The target is the putative tail protein of Staphylococcus phage phiMR25, or possibly one domain of it.

Target sequence: ANMKNSNDRIILFRKAGEKVDATKMLFLTEYGLSHEADTDTEDTMDGSYNTGGSVESTMSGTAKMFYGDDFADEIEDAVVDRVLYEAWEVESRIPGKNGDATKFKAKYFQGFHNKFELKAEANGIDEYEYEYGVNGRFQRGFATLPEAVTKKLKATGYRFHDTTKADALTGEDLTAIPQPKVDSSTVTPGEV

Starting minibinder sequence: SELFDFLKNNSDKLSLEELKDYMQEMMFYAFYKGFDKLTEEEKKIIKKVSERIVKLKKEARENQ

A model of the two together, with the target as the first chain:
Amino acid sequence: ANMKNSNDRIILFRKAGEKVDATKMLFLTEYGLSHEADTDTEDTMDGSYNTGGSVESTMSGTAKMFYGDDFADEIEDAVVDRVLYEAWEVESRIPGKNGDATKFKAKYFQGFHNKFELKAEANGIDEYEYEYGVNGRFQRGFATLPEAVTKKLKATGYRFHDTTKADALTGEDLTAIPQPKVDSSTVTPGEV
Amino acid sequence: SELFDFLKNNSDKLSLEELKDYMQEMMFYAFYKGFDKLTEEEKKIIKKVSERIVKLKKEARENQ
């Protein structure tokens, strides 16, 4: 099985109207953002051209939850009760510049949770799928990561490593990562 | 692990808020290790704590 690595993007939600820090969606195993334009084509004597249309944007994903997980319950309730939510996609590796140097590149959305689909498992760790429908046009900006999010990243995570050989994952950092307990003679590279 | 052993032996003595905090720690451990790599004992402990959390939430609602 594959260890989920979503260090590049952090997803946060906040119920509209509440004066609280946004909450990071934890244990996300899949994430997607889709923008799809619905275009009409007009035929003319000189050819066809697009006449424009509306854009539908959807954020979706899959996450793990435990039985009795309050965050998952809130998302389920949000779907059923049609609650407006703010959302952020934060690229935690891309800091801002100048006045935004302590912030990170982000997208901001307003919209509704439209799907919560539970896959219950016997071991007390369930999986759910979600879809979040974006109202209108998302906004680009820079977001501050809440202290709770920053504290957990320091406590549980590994640091960002750049693509260059000088910043390769080696030494103590490598040996601390759990390794598959399989016969190496039967493991095919790339099957992660 | 010490976290799982502690919870195996003490989960019925912990408050709802303590159980939620420890559950999150177990979930981070599971996420880092790989959920499919949890031992059967680890899975049992997670399930036990989850069921305790749900029971305590139910009791809190009934006492209001």
């Amino acid at each position: 099985a594959n260890m989920k690595n979503s260090n590049d993007r952090i997803i946060l939600f906040r119920k509209a109207g509440e004066k609280v820090d946004a909450t990071k969606m934890l244990f996300l195993t899949e994430y997607g953002l889709s923008h799809e334009a619905d275009t009409d084509t007009e035929d003319t004597m000189d050819g066809s051209y697009n006449t424009g249309g509306s854009v539908e944007s959807t954020m979706s994903g899959t996450a793990k939850m435990f039985y009795g997980d309050d965050f998952a319950d809130e998302i389920e309730d949000a779907v059923v009760d049609r609650v407006l939510y703010e959302a952020w996609e934060v690229e935690s590796r891309i800091p801002g510049k100048n006045g935004d140097a302590t912030k990170f590149k982000a997208k901001y959305f307003q919209g509704f949770h439209n799907k919560f689909e539970l896959k219950a498992e016997a071991n007390g760790i369930d999986e759910y799928e979600y879809e979040y429908g974006v109202n209108g046009r998302f906004q680009r900006g820079f977001a501050t990561l809440p202290e709770a999010v920053t504290k957990k990243l320091k406590a549980t995570g590994y640091r960002f490593h750049d693509t260059t050989k000088a910043d390769a994952l080696t030494g103590e950092d490598l040996t601390a990562i759990p390794q598959p307990k399989v016969d190496s003679s039967t493991v095919t590279p790339g099957e992660v | 692990s010490e976290l799982f052993d502690f919870l195996k032996n003490n989960s019925d003595k912990l408050s709802l808020e303590e159980l939620k905090d420890y559950m999150q720690e177990m979930m981070f451990y599971a996420f880092y290790k790989g959920f499919d790599k949890l031992t059967e004992e680890e899975k049992k402990i997670i399930k036990k704590v989850s069921e305790r959390i749900v029971k305590l939430k139910k009791e809190a609602r009934e006492n209001q």

Every structure and outcome described here comes from computational prediction, and none has been measured.

## Variant 1: M23Y, K43E

With M23Y and K43E, the binder performs about the same in silico as the starting design. Originally, its Met23 rests against target Phe66 and its Lys43 against target Asn123. The variant cannot be placed reliably on the target, so contacts offer no explanation. The starting design remains the template, the best design so far, on which each variant is built and against which it is judged.

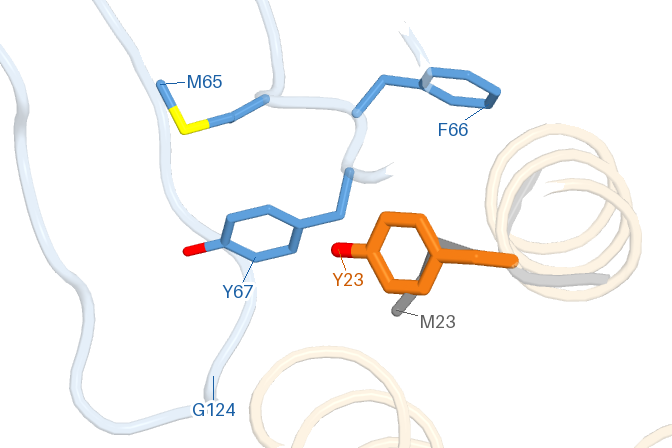
M23Y near target Phe66 and Tyr67, with the old binder overlaid on the new pose, the old side chain gray, the new one orange and target residues blue. Each close-up shows one of several predicted models, with close polar atoms joined by dashes; the text goes by what most predictions agree on, which may be fewer bonds.

## Variant 2: Q24L, F31Q, K43E

The predicted effect of Q24L, F31Q and K43E is positive. In binder helix 2, Gln24 touches target Leu26 and hydrogen-bonds to target Lys152, whereas the nonpolar Leu24 meets target Phe27. Binder Gln31 keeps its predecessor's contact with that same ring. In helix 3, Glu43 adds a hydrogen bond to target Asn123, whose amide is a natural partner for a carboxylate. The pose also shifts, and no single replacement can be credited. All three enter the template.

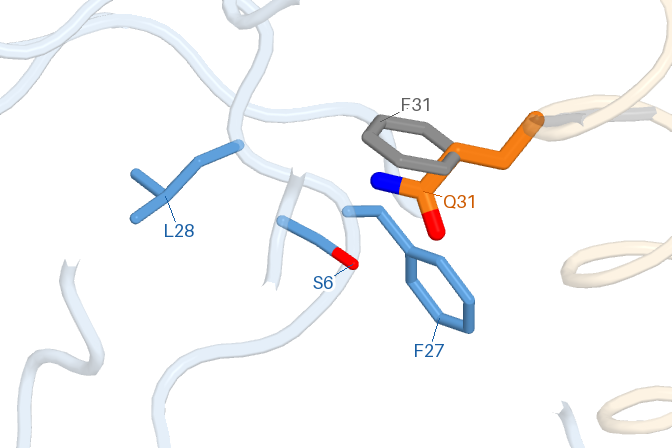
F31Q beside target Ser6, Phe27 and Leu28, with the old binder overlaid on the new pose.

## Variant 3: E25I, M27I, K57R

The combination of E25I, M27I and K57R is computed to be strongly unfavorable. In the template, Met27 lies among target Phe27, Lys64, Met65, Phe66 and Ile125, while Lys57 hydrogen-bonds to the target's Gly68 backbone and pairs with its Asp70. Binder Glu25 has no consistent partner. Branched isoleucine may fit poorly where flexible methionine does, but the variant yields no trustworthy pose to check this. The template stays.

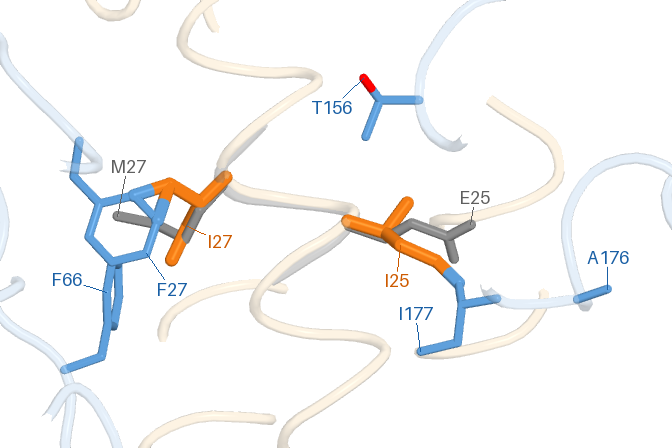
Overlay of M27I and E25I, with target Phe27, Phe66, Thr156 and Ile177.

## Variant 4: M23Y, Y32N, S50A

Carrying M23Y, Y32N and S50A, this variant far outperforms the template in silico. Where binder Met23 touches only target Phe66, Tyr23 extends along Phe66, Tyr67 and Gly68 and hydrogen-bonds to the Tyr67 backbone. A ring tipped with a hydroxyl plausibly suits this loop, which offers both aromatic surface and polar backbone. Binder Ala50 keeps serine's contact with target Tyr67, and Asn32 grazes target Ala1, whereas Tyr32 has no steady partner.

As the pose shifts, binder Lys47 gains hydrogen bonds to the target backbone at Glu121 and Gly124, and binder Lys20 trades its salt bridge with target Asp70 for contact with Gly68. M23Y brings no gain in variant 1, so any benefit seems to depend on the residues around it. All three replacements are carried forward.

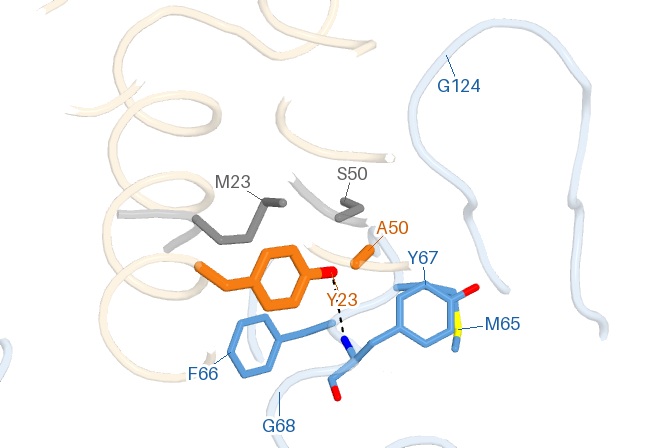
M23Y and S50A with target Met65, Phe66, Tyr67, Gly68 and Gly124.

## Variant 5: Y23M, Q31F, N32Y

Y23M, Q31F and N32Y restore starting residues, and the predicted effect is strongly negative. Binder Met23 retains target Phe66 but loses Tyr67 and Gly68. In a shifted pose, binder Phe31 adds target Met3 and Lys4, and binder Tyr32 reaches target Lys4, Thr156 and Pro178. These new contacts apparently fail to make up for those lost, so touching more of the target need not help. The template is kept.

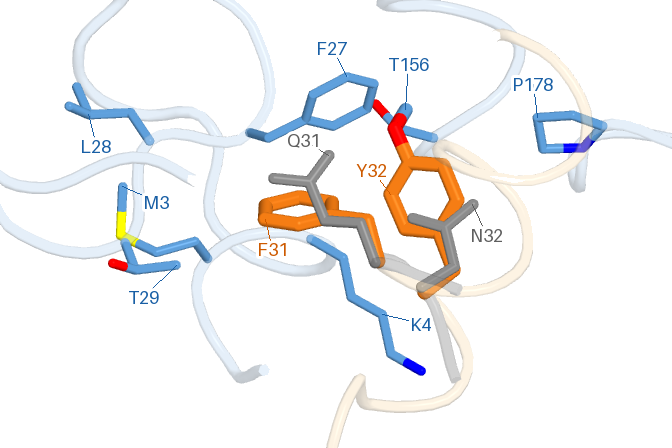
Overlay of Q31F and N32Y, with target Met3, Lys4, Phe27, Thr156 and Pro178.

## Variant 6: Y23I, N32L, E43L

With Y23I, N32L and E43L, the design underperforms by a wide margin in silico. Binder Ile23 keeps only target Phe66 and has no hydroxyl to offer the loop's backbone. The binder moves, setting Leu32 against target Pro178 and Leu43 against target Asn123, while Lys47 loses its hydrogen bond to target Glu121. Nonpolar contact may be a poor substitute for these directional bonds. Nothing is retained.

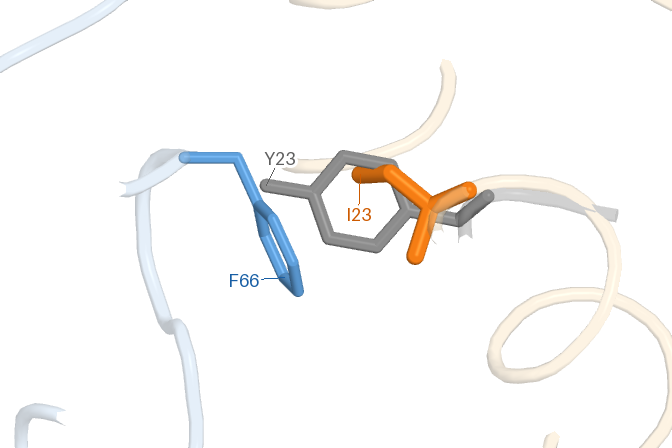
Overlay of Y23I beside target Phe66.

## Variant 7: Y23M, L24Q, E43K

Together, Y23M, L24Q and E43K are computed to be highly unfavorable. In the template, Tyr23 and Leu24 both lean on target Phe66, and Glu43 only brushes target Gly124 and Ile125. Removing the ring and making its neighbor polar could weaken the packing around Phe66, though the variant's placement is too uncertain to tell. The template stands.

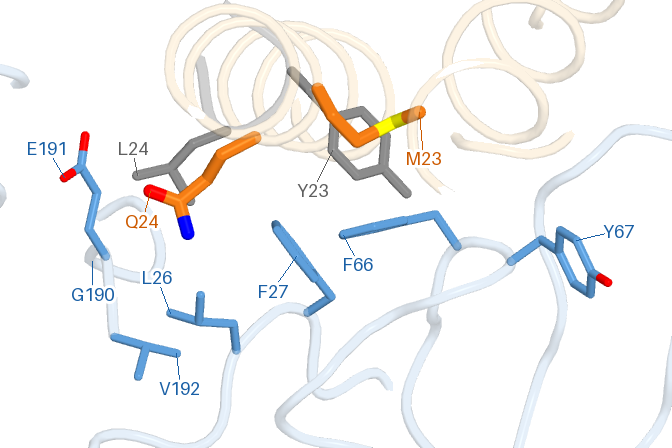
L24Q and Y23M with target Leu26, Phe27, Phe66 and Tyr67.

## Variant 8: Y23S, Q31V, K47N

Y23S, Q31V and K47N have a large negative predicted effect, and no dependable pose emerges. Each shortens an interface side chain of the binder: Tyr23 along target Phe66 to Gly68, Gln31 at target Phe27, and Lys47 at the backbone of target Glu121, Ala122 and Gly124. Lost reach is a plausible cause. The template is unchanged.

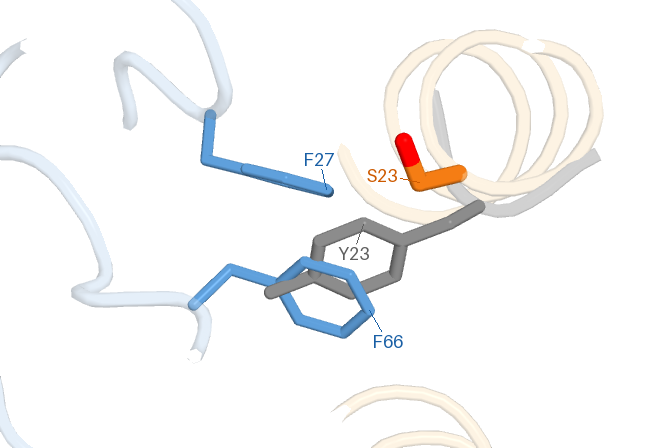
Overlay of Y23S, with target Phe27 and Phe66.

## Variant 9: L24F, M27Q, K33E

The variant with L24F, M27Q and K33E greatly underperforms in silico. The template's Leu24 meets target Phe66, its Met27 sits among target Phe27, Phe66 and Ile125, and its Lys33 makes no lasting contact. A polar amide may suit that hydrophobic cluster poorly, or phenylalanine may crowd it. Without a reliable pose, both ideas remain conjecture. The replacements are dropped.

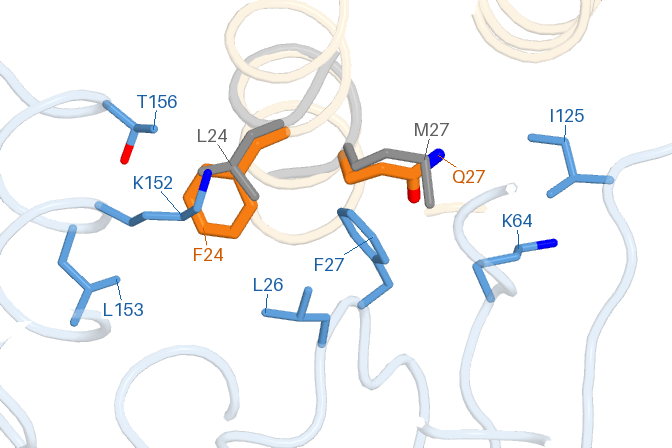
Overlay of L24F and M27Q, with target Leu26, Phe27, Lys64, Ile125 and Lys152.

## Variant 10: F35Y, E43Q, K57L

For F35Y, E43Q and K57L, the predicted effect is sharply negative. Binder Lys57 forms a salt bridge with target Asp70 and hydrogen bonds to the backbone of target Tyr67 and Asp69. Leu57 gives all this up and merely skims Tyr67. In the binder's loop, Tyr35 keeps target Lys64 and exchanges Phe27 for Thr29 and Ile125, while binder Gln43 stays marginal. Losing the positive charge beside an acidic loop is a likely contributor, though it is not tested alone. The template stays.

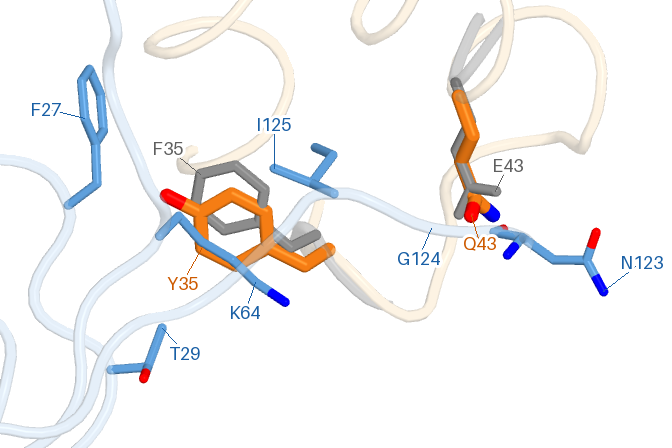
F35Y and E43Q with target Phe27, Thr29, Lys64, Asn123 and Ile125.

## Variant 11: F35W, L38I

F35W and L38I, both in the binder's loop, are computed to be slightly favorable. Trp35 preserves phenylalanine's contacts with target Phe27 and Lys64 and also reaches Ile125. Binder Ile38 settles against that same Ile125, which Leu38 hardly meets, and binder Lys47 gains a salt bridge with target Asp126. Fuller coverage of a hydrophobic side chain may explain the small gain. Both replacements join the template.

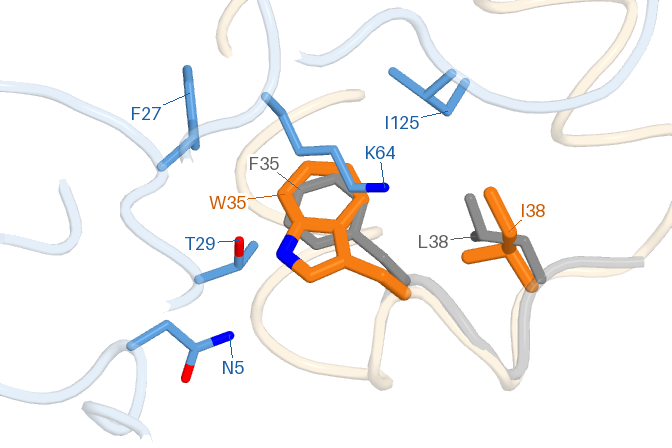
Overlay of F35W and L38I, with target Phe27, Lys64 and Ile125.

## Variant 12: E25F, M27I, F28V

In silico, the design bearing E25F, M27I and F28V underperforms heavily. The template's Met27 and Phe28 both press against target Phe27, while its Glu25 has no regular partner. Isoleucine and valine branch near the backbone, so they may cover that ring less well and destabilize helix 2. No credible pose is available to confirm this, and the template is kept.

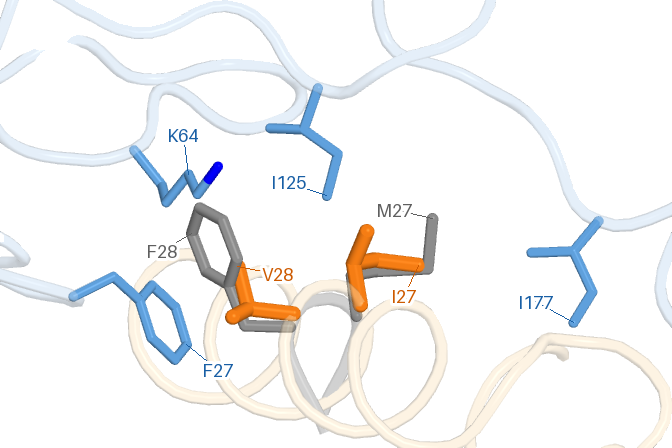
Overlay of F28V and M27I, with target Phe27, Lys64, Ile125 and Ile177.

## Variant 13: E25W, E43L, K47Y

E25W, E43L and K47Y are computed to be very unfavorable. In the template, Glu43 hydrogen-bonds to the target's Gly124 backbone, and Lys47 bonds to its Glu121 and Gly124 backbone and pairs with Asp126. Leucine's side chain cannot hydrogen-bond, tyrosine lacks lysine's charge, and Trp25 replaces a binder residue with no stable contact. Lost polar interactions may be responsible, but the new pose is uncertain. None is adopted.

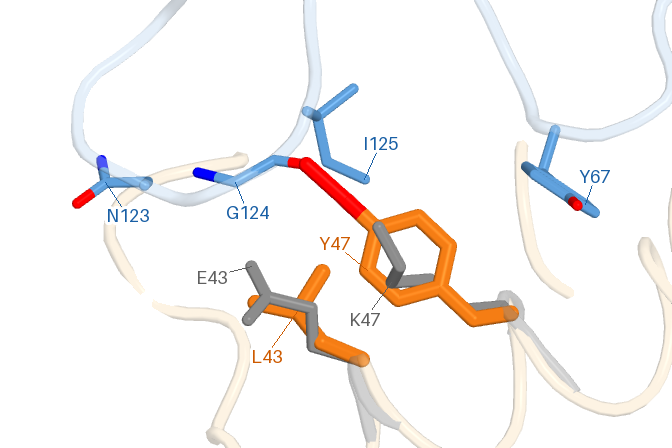
Overlay of K47Y and E43L, with target Tyr67, Asn123, Gly124 and Ile125.

## Variant 14: Y23M, L24Q, E43A

The predicted effect of Y23M, L24Q and E43A is strongly negative. Binder Met23 again touches only target Phe66, Gln24 leaves target Phe27 and Phe66 for Leu26, and Ala43 meets target Asn123 without the former hydrogen bond to Gly124. The shifted pose restores the starting salt bridge between binder Lys20 and target Asp70, which apparently cannot compensate. The template holds.

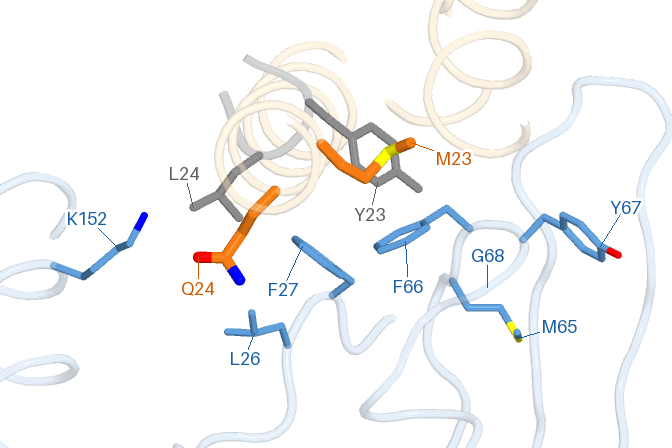
Y23M and L24Q with target Leu26, Phe27, Phe66, Tyr67 and Gly68.

## What the predictions favor

The best design is variant 11, which carries M23Y, Q24L, F31Q, Y32N, F35W, L38I, K43E and S50A. It far outperforms the starting design in silico, and its interface is predicted with confidence.

Final sequence: SELFDFLKNNSDKLSLEELKDYYLEMMFYAQNKGWDKITEEEEKIIKKVAERIVKLKKEARENQ

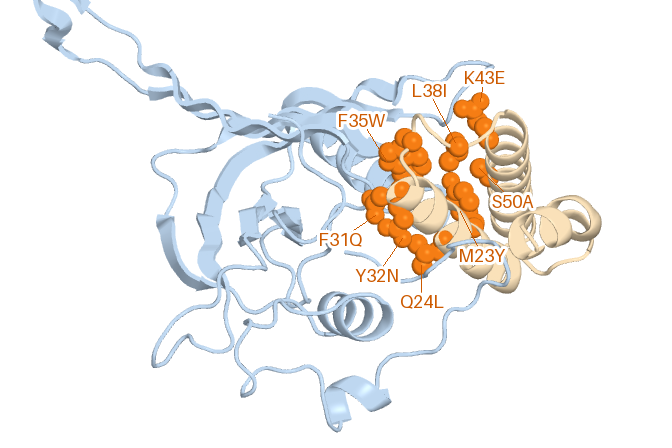
The final complex, with the target pale blue, the binder pale orange and side chains that differ from the start as orange spheres.

The predictions favor a hydrophobic center, with binder Leu24, Met27, Phe28, Trp35, Ile38 and Ile46 covering target Phe27, Phe66 and Ile125. Beside it, binder Tyr23 supplies both a ring and a hydrogen bond to the loop around target Tyr67, which the binder's small Ala50 and Val54 also contact. At the edges, binder Lys47 and Lys57 bond to loop backbones and pair with target Asp126 and Asp70, respectively, while binder Glu43 hydrogen-bonds to target Gly124.

Because the replacements come in groups, each position's role is an inference. Still, every variant that removes Tyr23 or replaces Met27, Lys47 or Lys57 fares far worse. The predictions therefore favor keeping the binder's tyrosine at 23, a flexible nonpolar chain at 27 and lysines at 47 and 57, and they disfavor trading these for shorter side chains or extra hydrophobic contact elsewhere.